# Heavy and Light Chain Mutations on a HEAT Repeat Target

The starting design is an antibody Fv, a heavy and a light variable domain, set against a HEAT repeat domain-containing protein from Streptomyces. HEAT repeats are helical units that stack side by side. Residue numbers simply count along each chain as shown.

Target sequence: MGLTVRVERRIAEDFPGREGEVVGDLLTELVNHLTDRGDQEDKERIAAATLLCGQGRVDRLLDAVQLAKEDWRDVLVGAGLADAGWRERLEADFGPAASSG

Starting design: VH: QVQLVQSGAEVKKPGSSVKVSCKASGGTINSRTIGWVRQAPGQGLEWVGSVFLFFDTTNYARKFQGRVTITADKSSNIAYMELTSLRFEDTAVYYCARVRFYSESISSNKFSALLDVWGQGTTVTVSS VL: QSALTQPPSASGSPGQSVTISCTGTYNEVGLYGYVSWYQQHAGKVPKLMIFEDSKRPSGVPDRFSGSKSGNTASLTVSGLQAEDEADYYCSSFDLKPTRVVFGGGTKLTVL

In silico complex, binder last:
């Protein structure tokens, strides 16, 4: 399973060029590690939270990936994607989900 | 097996400030949340606030807003709580604690906080 | 002040069961709140006994159990022992704003 379009777009914005390719690979590996059988929404939530923790810096993103592997709960709380309003927050930060229409 | 070791007891006058330290040993807290809880003599536990060290993000209980500053020095593995404009009722034992968050699944929007490692406490006495 | 409400004291004889209640608002205990319980012996630091309403950390005896119904959480201590004499605090967690709330505490006396 790959990353969603809005997550990939944000990666390109935060990490232009080859850094973005590395970040994309790291987030894909992370999500598959944690949620191999999870749906796409769960994978997007974790990827988005980890990306936000990185704050556009590769060194922080590497640390955020390690934190997510140790306890993804800290990453969700820290990124503000843990409560019931997380979908609205994700849409505010990443734009709307790709519509089915 | 992280341990939290706090600075020693303090005696302060009303109107002054106190800064309590909380050093982790046996592991790092650089990517975790450190919370602060106080307990006045004969009273219960009271949340003061927290810092999420990864983000340097702080949250303070409304009662302490404007008087408390919680910080961390990640390189030394120390968190701090500073309380200003001290009053007699600020006399208490101040604990730091490591906060872990719990939730059943990645799809959940229901979380809890667990204070699973506590410092030994720092007694702050405010007297004239 | 939007405190979790606990009775100030409870007591029981060795071998009996005692239940300590914790009643909060909708946010702290009801539909959206998980409750944790902490034990504190006199002069000691608190110890986590129950989390997520009913789960025990490793090393906590199964005679400590937690439950929740509506806006009331309960800690039950069965087979009371003298060492169970302590203060017990319930606690909940909010995410907006991020904060921990403690109940007022219950002093458990073993007669």
């Amino acid at each position: 399973m790959g990353l969603t379009v809005r997550v990939e777009r944000r990666i390109a914005e935060d990490f232009p060029g080859r850094e973005g390719e590395v970040v994309g690979d790291l987030l894909t590996e992370l999500v598959n590690h944690l949620t191999d059988r999870g749906d796409q929404e769960d994978k997007e939530r974790i990827a988005a939270a980890t990306l936000l923790c990185g704050q556009g810096r590769v060194d922080r993103l590497l640390d955020a990936v390690q934190l997510a592997k140790e306890d993804w709960r800290d990453v969700l709380v820290g990124a503000g994607l843990a409560d019931a309003g997380w979908r609205e927050r994700l849409e505010a930060d990443f734009g709307p989900a790709a519509s089915s229409g | 097996q992280v341990q939290l070791v706090q600075s020693g007891a303090e005696v302060k006058k009303p109107g002054s400030s106190v800064k309590v330290s909380c050093k982790a040993s046996g592991g790092t807290i650089n990517s975790r949340t450190i919370g602060w809880v106080r307990q006045a003599p004969g009273q219960g536990l009271e949340w003061v606030g927290s810092v999420f060290l990864f983000f340097d993000t702080t949250n303070y209980a409304r009662k302490f807003q404007g008087r408390v500053t919680i910080t961390a020095d990640k390189s030394s593995n120390i968190a701090y709580m500073e309380l200003t404009s001290l009053r007699f009722e600020d006399t208490a034992v101040y604990y730091c604690a490591r906060v872990r968050f719990y939730s059943e699944s990645i799809s959940s929007n229901k979380f809890s906080a667990l204070l699973d490692v506590w410092g030994q406490g720092t007694t702050v006495t405010v007297s004239s | 002040q939007s405190a979790l409400t606990q009775p100030p004291s409870a007591s029981g004889s060795p071998g009996q069961s005692v239940t300590i209640s914790c009643t909060g608002t909708y946010n702290e205990v009801g539909l959206y709140g998980y409750v944790s319980w902490y034990q504190q012996h006199a002069g000691k630091v608190p110890k986590l006994m129950i989390f997520e309403d009913s789960k025990r950390p490793s090393g906590v005896p199964d005679r400590f159990s937690g439950s929740k119904s509506g806006n009331t959480a309960s800690l039950t201590v069965s087979g009371l022992q003298a060492e169970d004499e302590a203060d017990y605090y319930c606690s909940s967690f909010d995410l907006k704003p991020t904060r921990v709330v403690f109940g007022g505490g219950t002093k458990l006396t073993v007669l």

The heavy chain makes most of the interface. In CDR-H1, R32 forms salt bridges with target E70, D71 and D74. In CDR-H2, F52 rests on target D74 and G78, F54 on C53, R60, D63 and A64, and F55 on C53 and G78. CDR-H3 reaches furthest: F101 meets target D74 and V77, I106 sits among L34, T35, D42, I46 and W72, N109 touches D83 and A84, and F111 covers W72, R73, L76, V77 and A82. From the light chain, L95 and K96 reach the target around D83.

All structures here are models, and every result is a computed shift in binding, not one observed at the bench. Each mutant is compared with the reference, the best design so far, which at first is the starting design.

## Heavy F52->S + I106->F + F111->Y

Q: What happens when one CDR-H2 aromatic becomes a small polar residue while two CDR-H3 positions take new aromatic side chains?

A: The predicted effect is neutral, and the starting design remains the reference. Heavy S52 loses the contacts F52 has with target D74 and G78. F106 keeps L34, T35, D42 and W72 but not I46, while Y111 keeps R73, V77 and A82 but not W72 or L76. Heavy N109 also gains a hydrogen bond to target R45. Gains and losses may offset one another, but the three mutations can't be separated here.

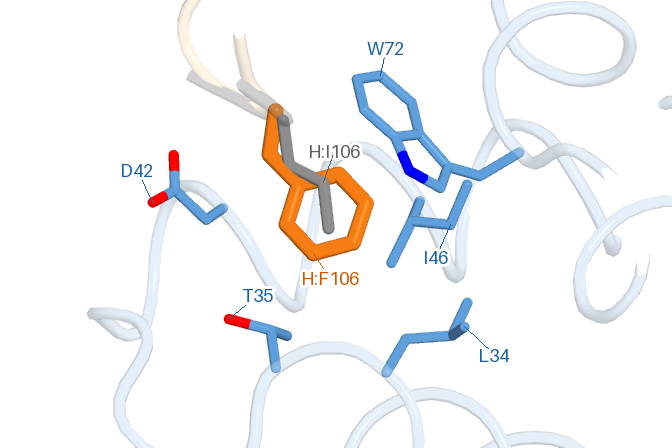
Close-up of heavy I106->F with target L34, T35, D42, I46 and W72; the old side chain is gray, the new one orange and the target's residues blue. Each close-up shows one of several predicted models, with close polar atoms joined by dashes; some don't hold up in repeat predictions, and the text doesn't count them.

## Heavy F55->Y + F101->L + N109->D

Q: How does the design respond to a hydroxyl at 55 in CDR-H2, a lost ring at 101 and a negative charge at 109, both in CDR-H3?

A: This mutant underperforms the reference in silico by a wide margin, so none of its mutations is kept. In the reference, F55 covers target C53 and G78, F101 covers D74 and V77, and N109 meets D83 and A84. The mutant's model is too uncertain to show what replaces those contacts. An aspartate at 109 would bring negative charge close to target D83, which may contribute, but the blame can't be divided among the three.

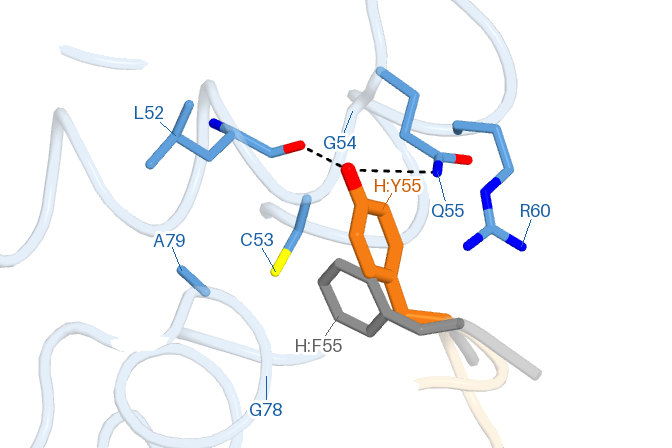
Close-up of heavy F55->Y with target L52, C53, G54, Q55, R60, G78 and A79.

## Heavy F55->T + F101->Y + Light L95->I

Q: What if 55 becomes small and partly polar, 101 keeps its ring but gains a hydroxyl, and light 95 in CDR-L3 swaps one branched apolar side chain for another?

A: The predicted effect is positive, and all three mutations carry forward into a new reference. Heavy T55 keeps target C53 and trades G78 for Q55. Y101 still rests on D74 and V77, and light I95 still meets V77, A82 and D83. Heavy N109 gains a hydrogen bond to target R45, while light K96 loses its packing against D83. The small, partly polar threonine plausibly suits a spot beside both a cysteine and a glutamine, though no single mutation earns the credit.

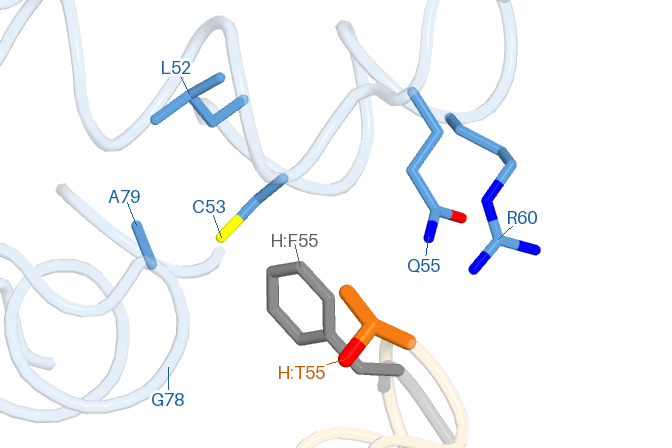
Close-up of heavy F55->T with target L52, C53, Q55, R60, G78 and A79.

## Heavy F111->M

Q: Can a flexible, apolar methionine stand in for the aromatic ring at 111 in CDR-H3?

A: It underperforms the reference in silico, and F111 stays. The phenylalanine spans target W72, R73, L76, V77 and A82; M111 holds only R73 and V77. Nearby, heavy N109 loses its hydrogen bond to R45 and its contact with D83, and light I95 loses V77. New contacts from heavy S103 to R73 and from I106 to R37 don't appear to compensate. The likely reason is the loss of a broad aromatic surface.

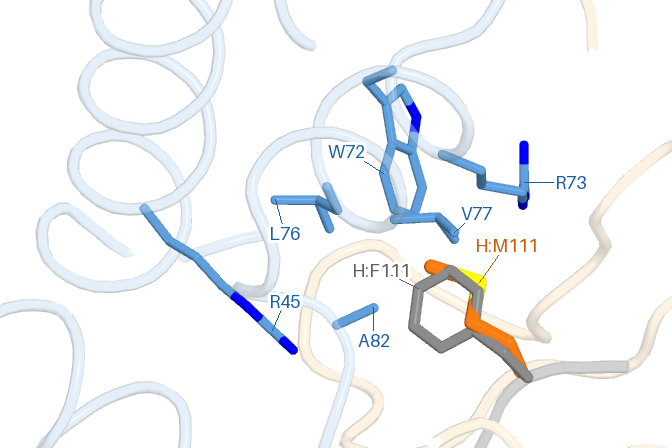
Close-up of heavy F111->M with target R45, W72, R73, L76, V77 and A82.

## Heavy F52->T

Q: With no other mutation alongside, how much does the ring at 52 in CDR-H2 matter?

A: The predicted effect is strongly negative, and F52 stays. In the reference its ring lies against target L67 and G78; T52 has no lasting contact with the target. Heavy T55 also lets go of Q55, and N109 of D83. The smaller side chain probably leaves apolar surface near L67 uncovered. The earlier F52->S mutant loses its contacts at this position too, yet ranks level, so its companion mutations may have masked a cost.

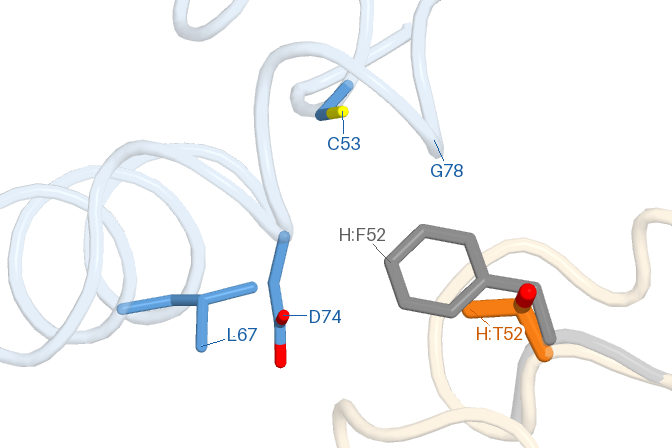
Close-up of heavy F52->T with target C53, L67, D74 and G78.

## Heavy I106->K

Q: What does a long, positively charged side chain do at 106, near the tip of CDR-H3?

A: The mutant underperforms the reference in silico, and I106 stays. The contacts alone look respectable: K106 still touches target T35, D42, I46 and W72, adds L34, and its side chain hydrogen-bonds to the backbone of L34. Heavy F111, however, loses W72. A plausible cost is placing a charge beside apolar I46 and W72, where isoleucine fits more naturally.

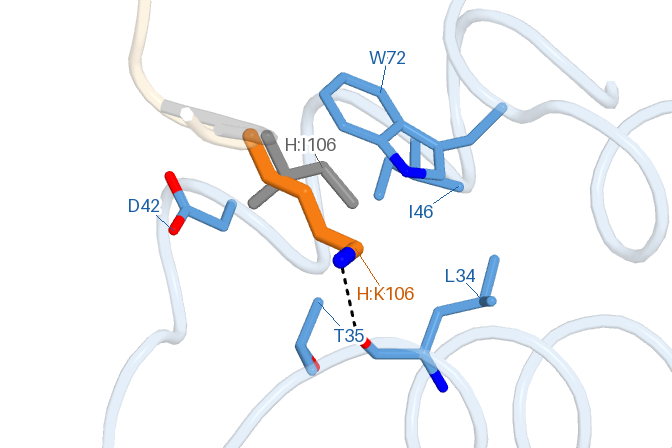
Close-up of heavy I106->K with target L34, T35, D42, I46 and W72.

## Heavy T55->S + N109->K

Q: What follows from trimming a methyl group at 55 and adding a positive charge at 109?

A: The predicted effect is strongly negative, and the reference is unchanged. There, T55 touches target C53 and Q55, while N109 hydrogen-bonds to R45 and W86 and rests on D83 and A84. The model doesn't place the mutant well enough to read its new contacts. Lysine at 109 could be repelled by target R45, but the two mutations arrive together and their shares remain unknown.

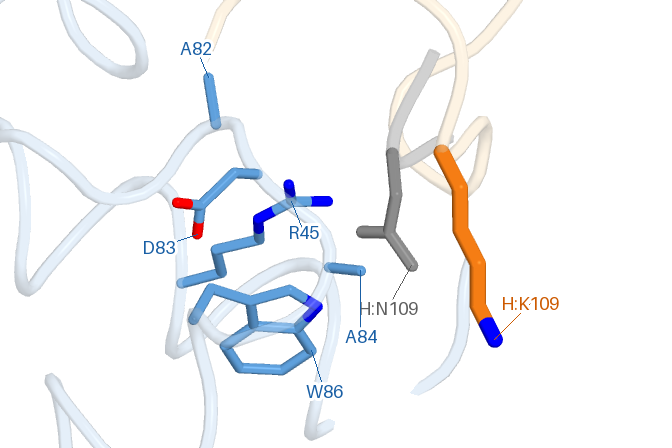
Close-up of heavy N109->K with target R45, A82, D83, A84 and W86.

## Heavy S103->D

Q: Does a negative charge help at 103 in CDR-H3, next to target R73?

A: No: the mutant falls far behind the reference in silico, and S103 stays. D103 keeps both the backbone hydrogen bond to target R73 and the contact with it. Elsewhere, heavy S108 loses its backbone hydrogen bond to R45, and N109 drops D83 and A84. Opposite charges would suggest a gain at R73, so the local contacts don't explain so large a drop. The lesson is that a tempting charge pair is no guarantee.

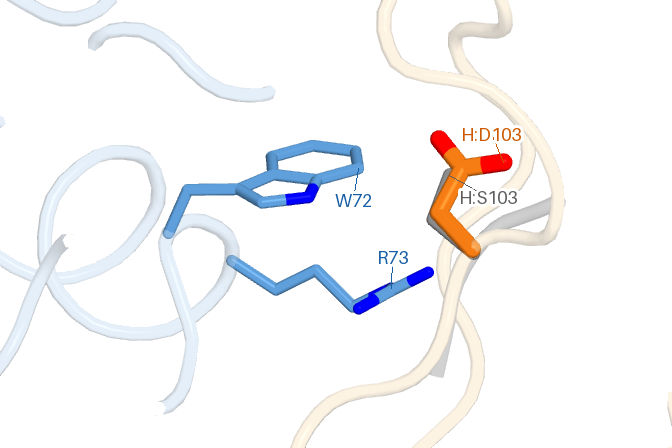
Close-up of heavy S103->D with target W72 and R73.

## Heavy Y101->P + S105->G + F111->Y

Q: How does CDR-H3 take a rigid proline at 101, a flexible glycine at 105 and a hydroxyl at 111, all at once?

A: The predicted effect is strongly negative, and none of the three is kept. In the reference, Y101 rests on target D74 and V77, S105 only grazes W72, and F111 covers W72, R73, L76, V77 and A82. The mutant's interface can't be modelled reliably. Proline and glycine both alter how a backbone can bend, so a disturbed loop is one possible reason, but this mutant can't say which mutation does the harm.

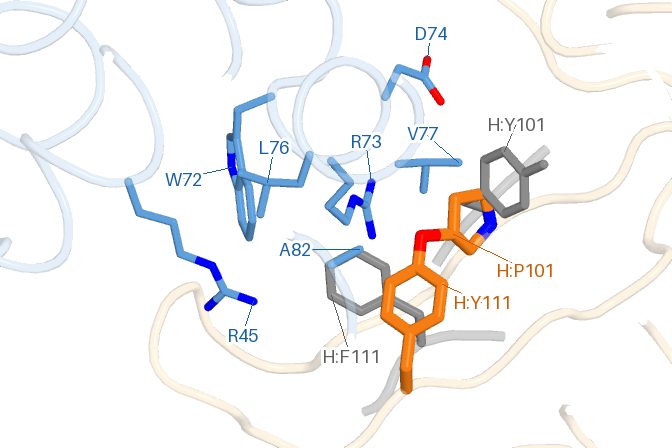
Close-up of heavy F111->Y and Y101->P with target R45, W72, R73, D74, L76, V77 and A82.

## Heavy S105->V + Light K96->H

Q: What if 105 turns apolar while light 96, in CDR-L3, exchanges lysine for histidine?

A: The pair underperforms the reference in silico, and both original residues stay. Heavy V105 makes only the same light contact with target W72 as serine does. Light H96 grazes D83, as lysine does, and also R89. Heavy F111 loses L76, and S108 loses its backbone hydrogen bond to R45, although I106 gains R45 and L76. Histidine usually carries less positive charge than lysine, so it may match D83 less well; the pairing leaves this open.

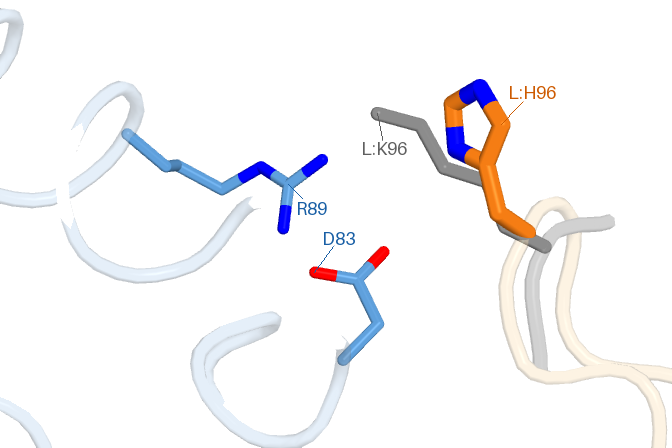
Close-up of light K96->H with target D83 and R89.

## Heavy S103->I + S105->N + S107->R

Q: Can three CDR-H3 serines give way to an apolar, a polar and a positively charged residue?

A: The mutant ranks level with the reference in silico, so the serines stay. I103 adds target W72 while keeping R73 and the backbone hydrogen bond to it. N105 has no lasting contact. R107 forms salt bridges with target D39 and D42, a sensible match of charges. Against this, heavy Y101 loses D74, S108 its backbone hydrogen bond to R45, and N109 its hydrogen bond to W86. These losses may cancel the gains.

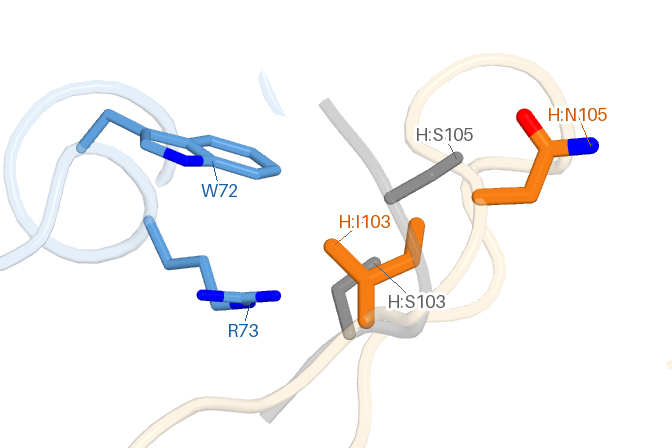
Close-up of heavy S103->I and S105->N with target W72 and R73.

## Heavy I106->N

Q: If charge is the only problem at 106, does a neutral polar side chain do better?

A: The predicted effect is again negative, and I106 stays. N106 makes a hydrogen bond to target D36 and still touches I46 and W72, but it loses T35 and D42. Heavy N109 also loses its bond to W86, F111 loses L76, and light I95 loses V77. Taken with the lysine result, this suggests that polarity itself, not just charge, suits the apolar neighbors poorly.

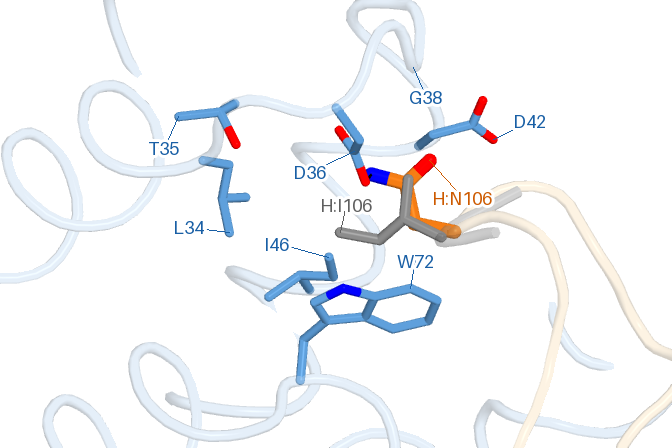
Close-up of heavy I106->N with target L34, T35, D36, G38, D42, I46 and W72.

## Heavy F54->R

Q: What does arginine do at 54 in CDR-H2, where target R60 and D63 are both close by?

A: The predicted effect is strongly negative, and F54 stays. In the reference, the phenylalanine rests on target C53, D63, A64 and L67, and its backbone hydrogen-bonds to R60. No trustworthy placement emerges for R54, so its contacts can't be compared. Repulsion from R60 and the loss of an apolar side chain beside A64 and L67 are plausible causes, apparently not rescued by D63.

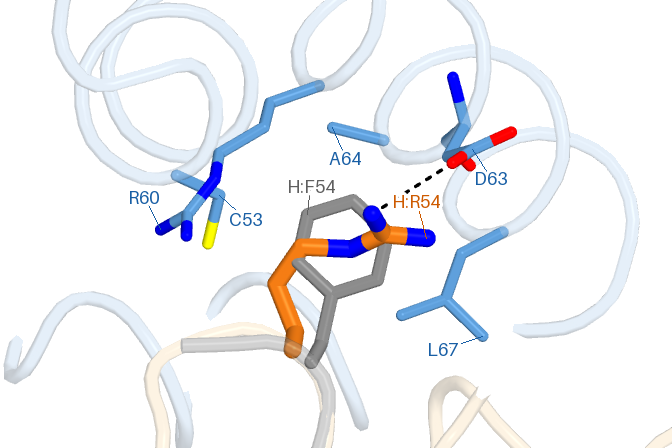
Close-up of heavy F54->R with target C53, R60, D63, A64 and L67.

## Heavy S31->R + F54->M

Q: What if the arginine goes to 31 in CDR-H1 instead, while 54 takes a flexible apolar side chain?

A: The pair outperforms the reference in silico, and both mutations carry forward. S31 only skims target L67 and D74; R31 reaches D63, Q66 and L67 and forms a salt bridge with E70. M54 keeps D63, A64 and L67 but gives up C53 and the backbone hydrogen bond to R60. Heavy D56 gains a salt bridge with R60. The new charge pairing at E70 is a reasonable explanation, though the mutations aren't tested apart.

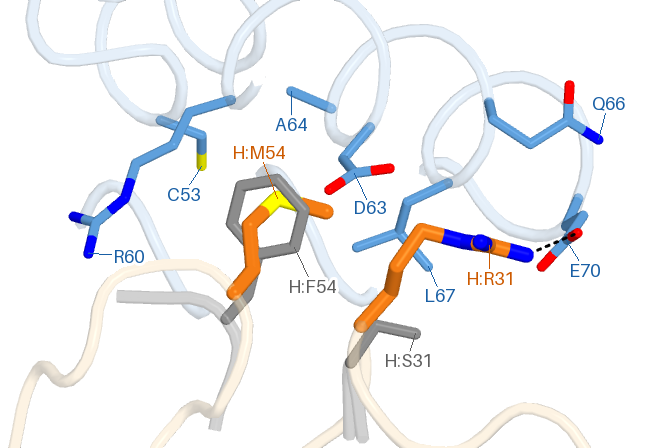
Close-up of heavy F54->M and S31->R with target C53, R60, D63, A64, Q66, L67 and E70.

## Heavy F111->Y

Q: Twice seen in company, what does tyrosine do at 111 by itself?

A: The predicted effect is positive, and Y111 joins the reference. It keeps target R73, V77 and A82 but releases W72 and L76. Around it, heavy Y101 gains a backbone hydrogen bond to D74 and Y102 gains contact with R73, while S103 loses its packing there. Unlike methionine, tyrosine preserves the aromatic ring, which may be why it is accepted. Its direct contacts are fewer, so they don't fully explain the gain.

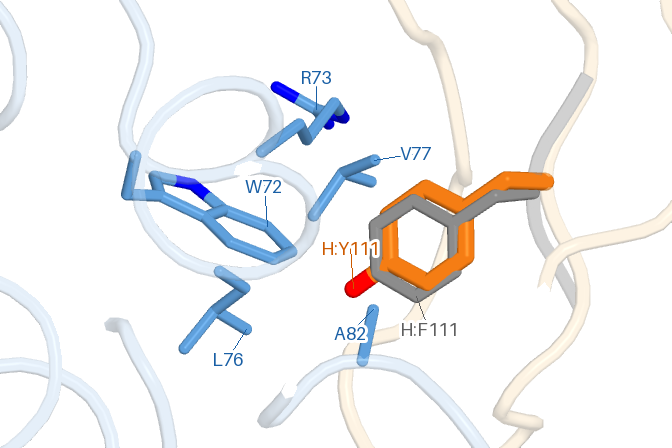
Close-up of heavy F111->Y with target W72, R73, L76, V77 and A82.

## Heavy Y101->S

Q: Does 101 need its large aromatic side chain?

A: Apparently not much: the mutant ranks level with the reference in silico, and Y101 stays. S101 keeps the backbone hydrogen bond to target D74, adds one from its side chain to the same residue, and still touches V77. Light I95 also regains V77. A small polar partner for D74 may make up for the lost ring.

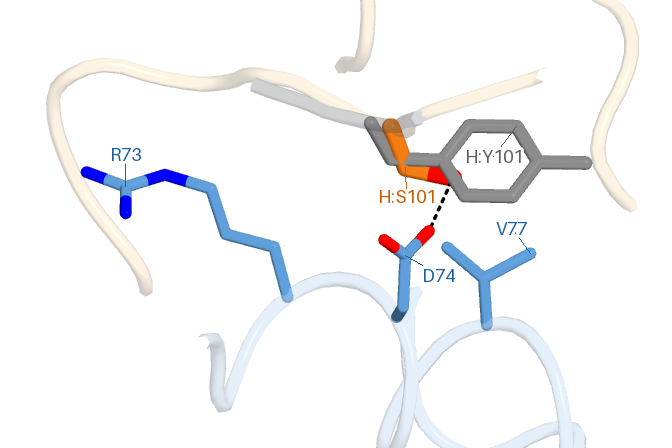
Close-up of heavy Y101->S with target R73, D74 and V77.

## Heavy M54->V

Q: How does a shorter, branched apolar side chain compare with methionine at 54?

A: The mutant outperforms the reference in silico, and V54 carries forward. It keeps target D63 and A64 and lets go of L67, while its backbone forms a hydrogen bond to R60. Valine stays apolar but is more compact, which may suit the space beside A64.

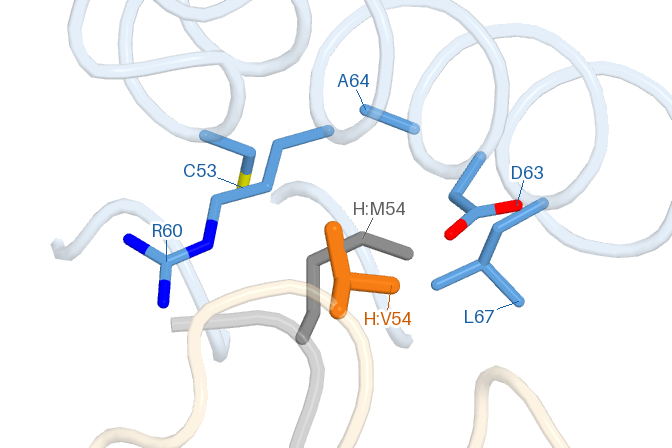
Close-up of heavy M54->V with target C53, R60, D63, A64 and L67.

## The Final Design

The last reference is the best design overall, with a strongly positive predicted effect relative to the start. It carries heavy S31->R, F54->V, F55->T, F101->Y and F111->Y, plus light L95->I.

Final design: VH: QVQLVQSGAEVKKPGSSVKVSCKASGGTINRRTIGWVRQAPGQGLEWVGSVFLVTDTTNYARKFQGRVTITADKSSNIAYMELTSLRFEDTAVYYCARVRYYSESISSNKYSALLDVWGQGTTVTVSS VL: QSALTQPPSASGSPGQSVTISCTGTYNEVGLYGYVSWYQQHAGKVPKLMIFEDSKRPSGVPDRFSGSKSGNTASLTVSGLQAEDEADYYCSSFDIKPTRVVFGGGTKLTVL

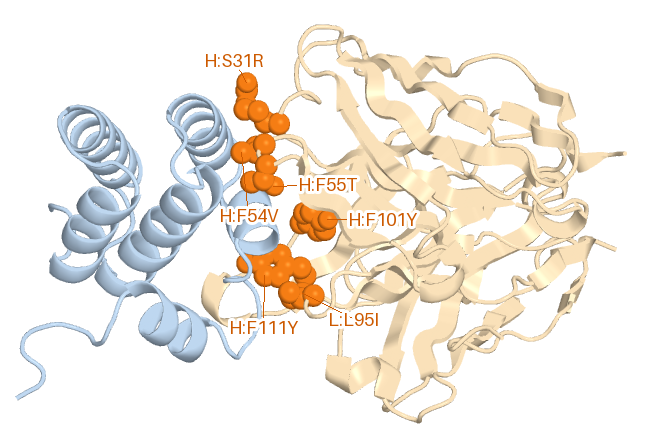
The whole final complex, with the target pale blue, the binder pale orange and the side chains that differ from the start as orange spheres.

## What This Target Wants from a Binder

The predictions favor a heavy chain that matches charge at the edge and stays apolar or aromatic where it meets the helices. In CDR-H1, arginine suits the target's acidic patch: in the final model R31 pairs with E70, and R32 with D71 and D74. The support for R31 comes from a paired mutant, so it is suggestive.

In CDR-H2, position 52 favors phenylalanine, with threonine alone strongly disfavored. Position 54 favors a compact apolar residue, valine over methionine, and disfavors arginine near target R60. Threonine at 55 appears in a favorable mutant, while tyrosine and serine appear in poor ones, always with other mutations.

In CDR-H3, position 106 favors isoleucine; lysine and asparagine both do worse alone, and phenylalanine is seen only in a neutral combination. Position 111 wants an aromatic ring, preferably tyrosine, and not methionine. Position 101 is more forgiving, since serine matches tyrosine. Aspartate at 103 is best avoided, even beside R73. Asparagine at 109 is the safer choice, as both charged replacements occur in poor mutants, though never alone.

On the light chain, I95 and K96 sit near D83. Isoleucine comes with a favorable group and histidine at 96 with an unfavorable pair, so both preferences remain tentative.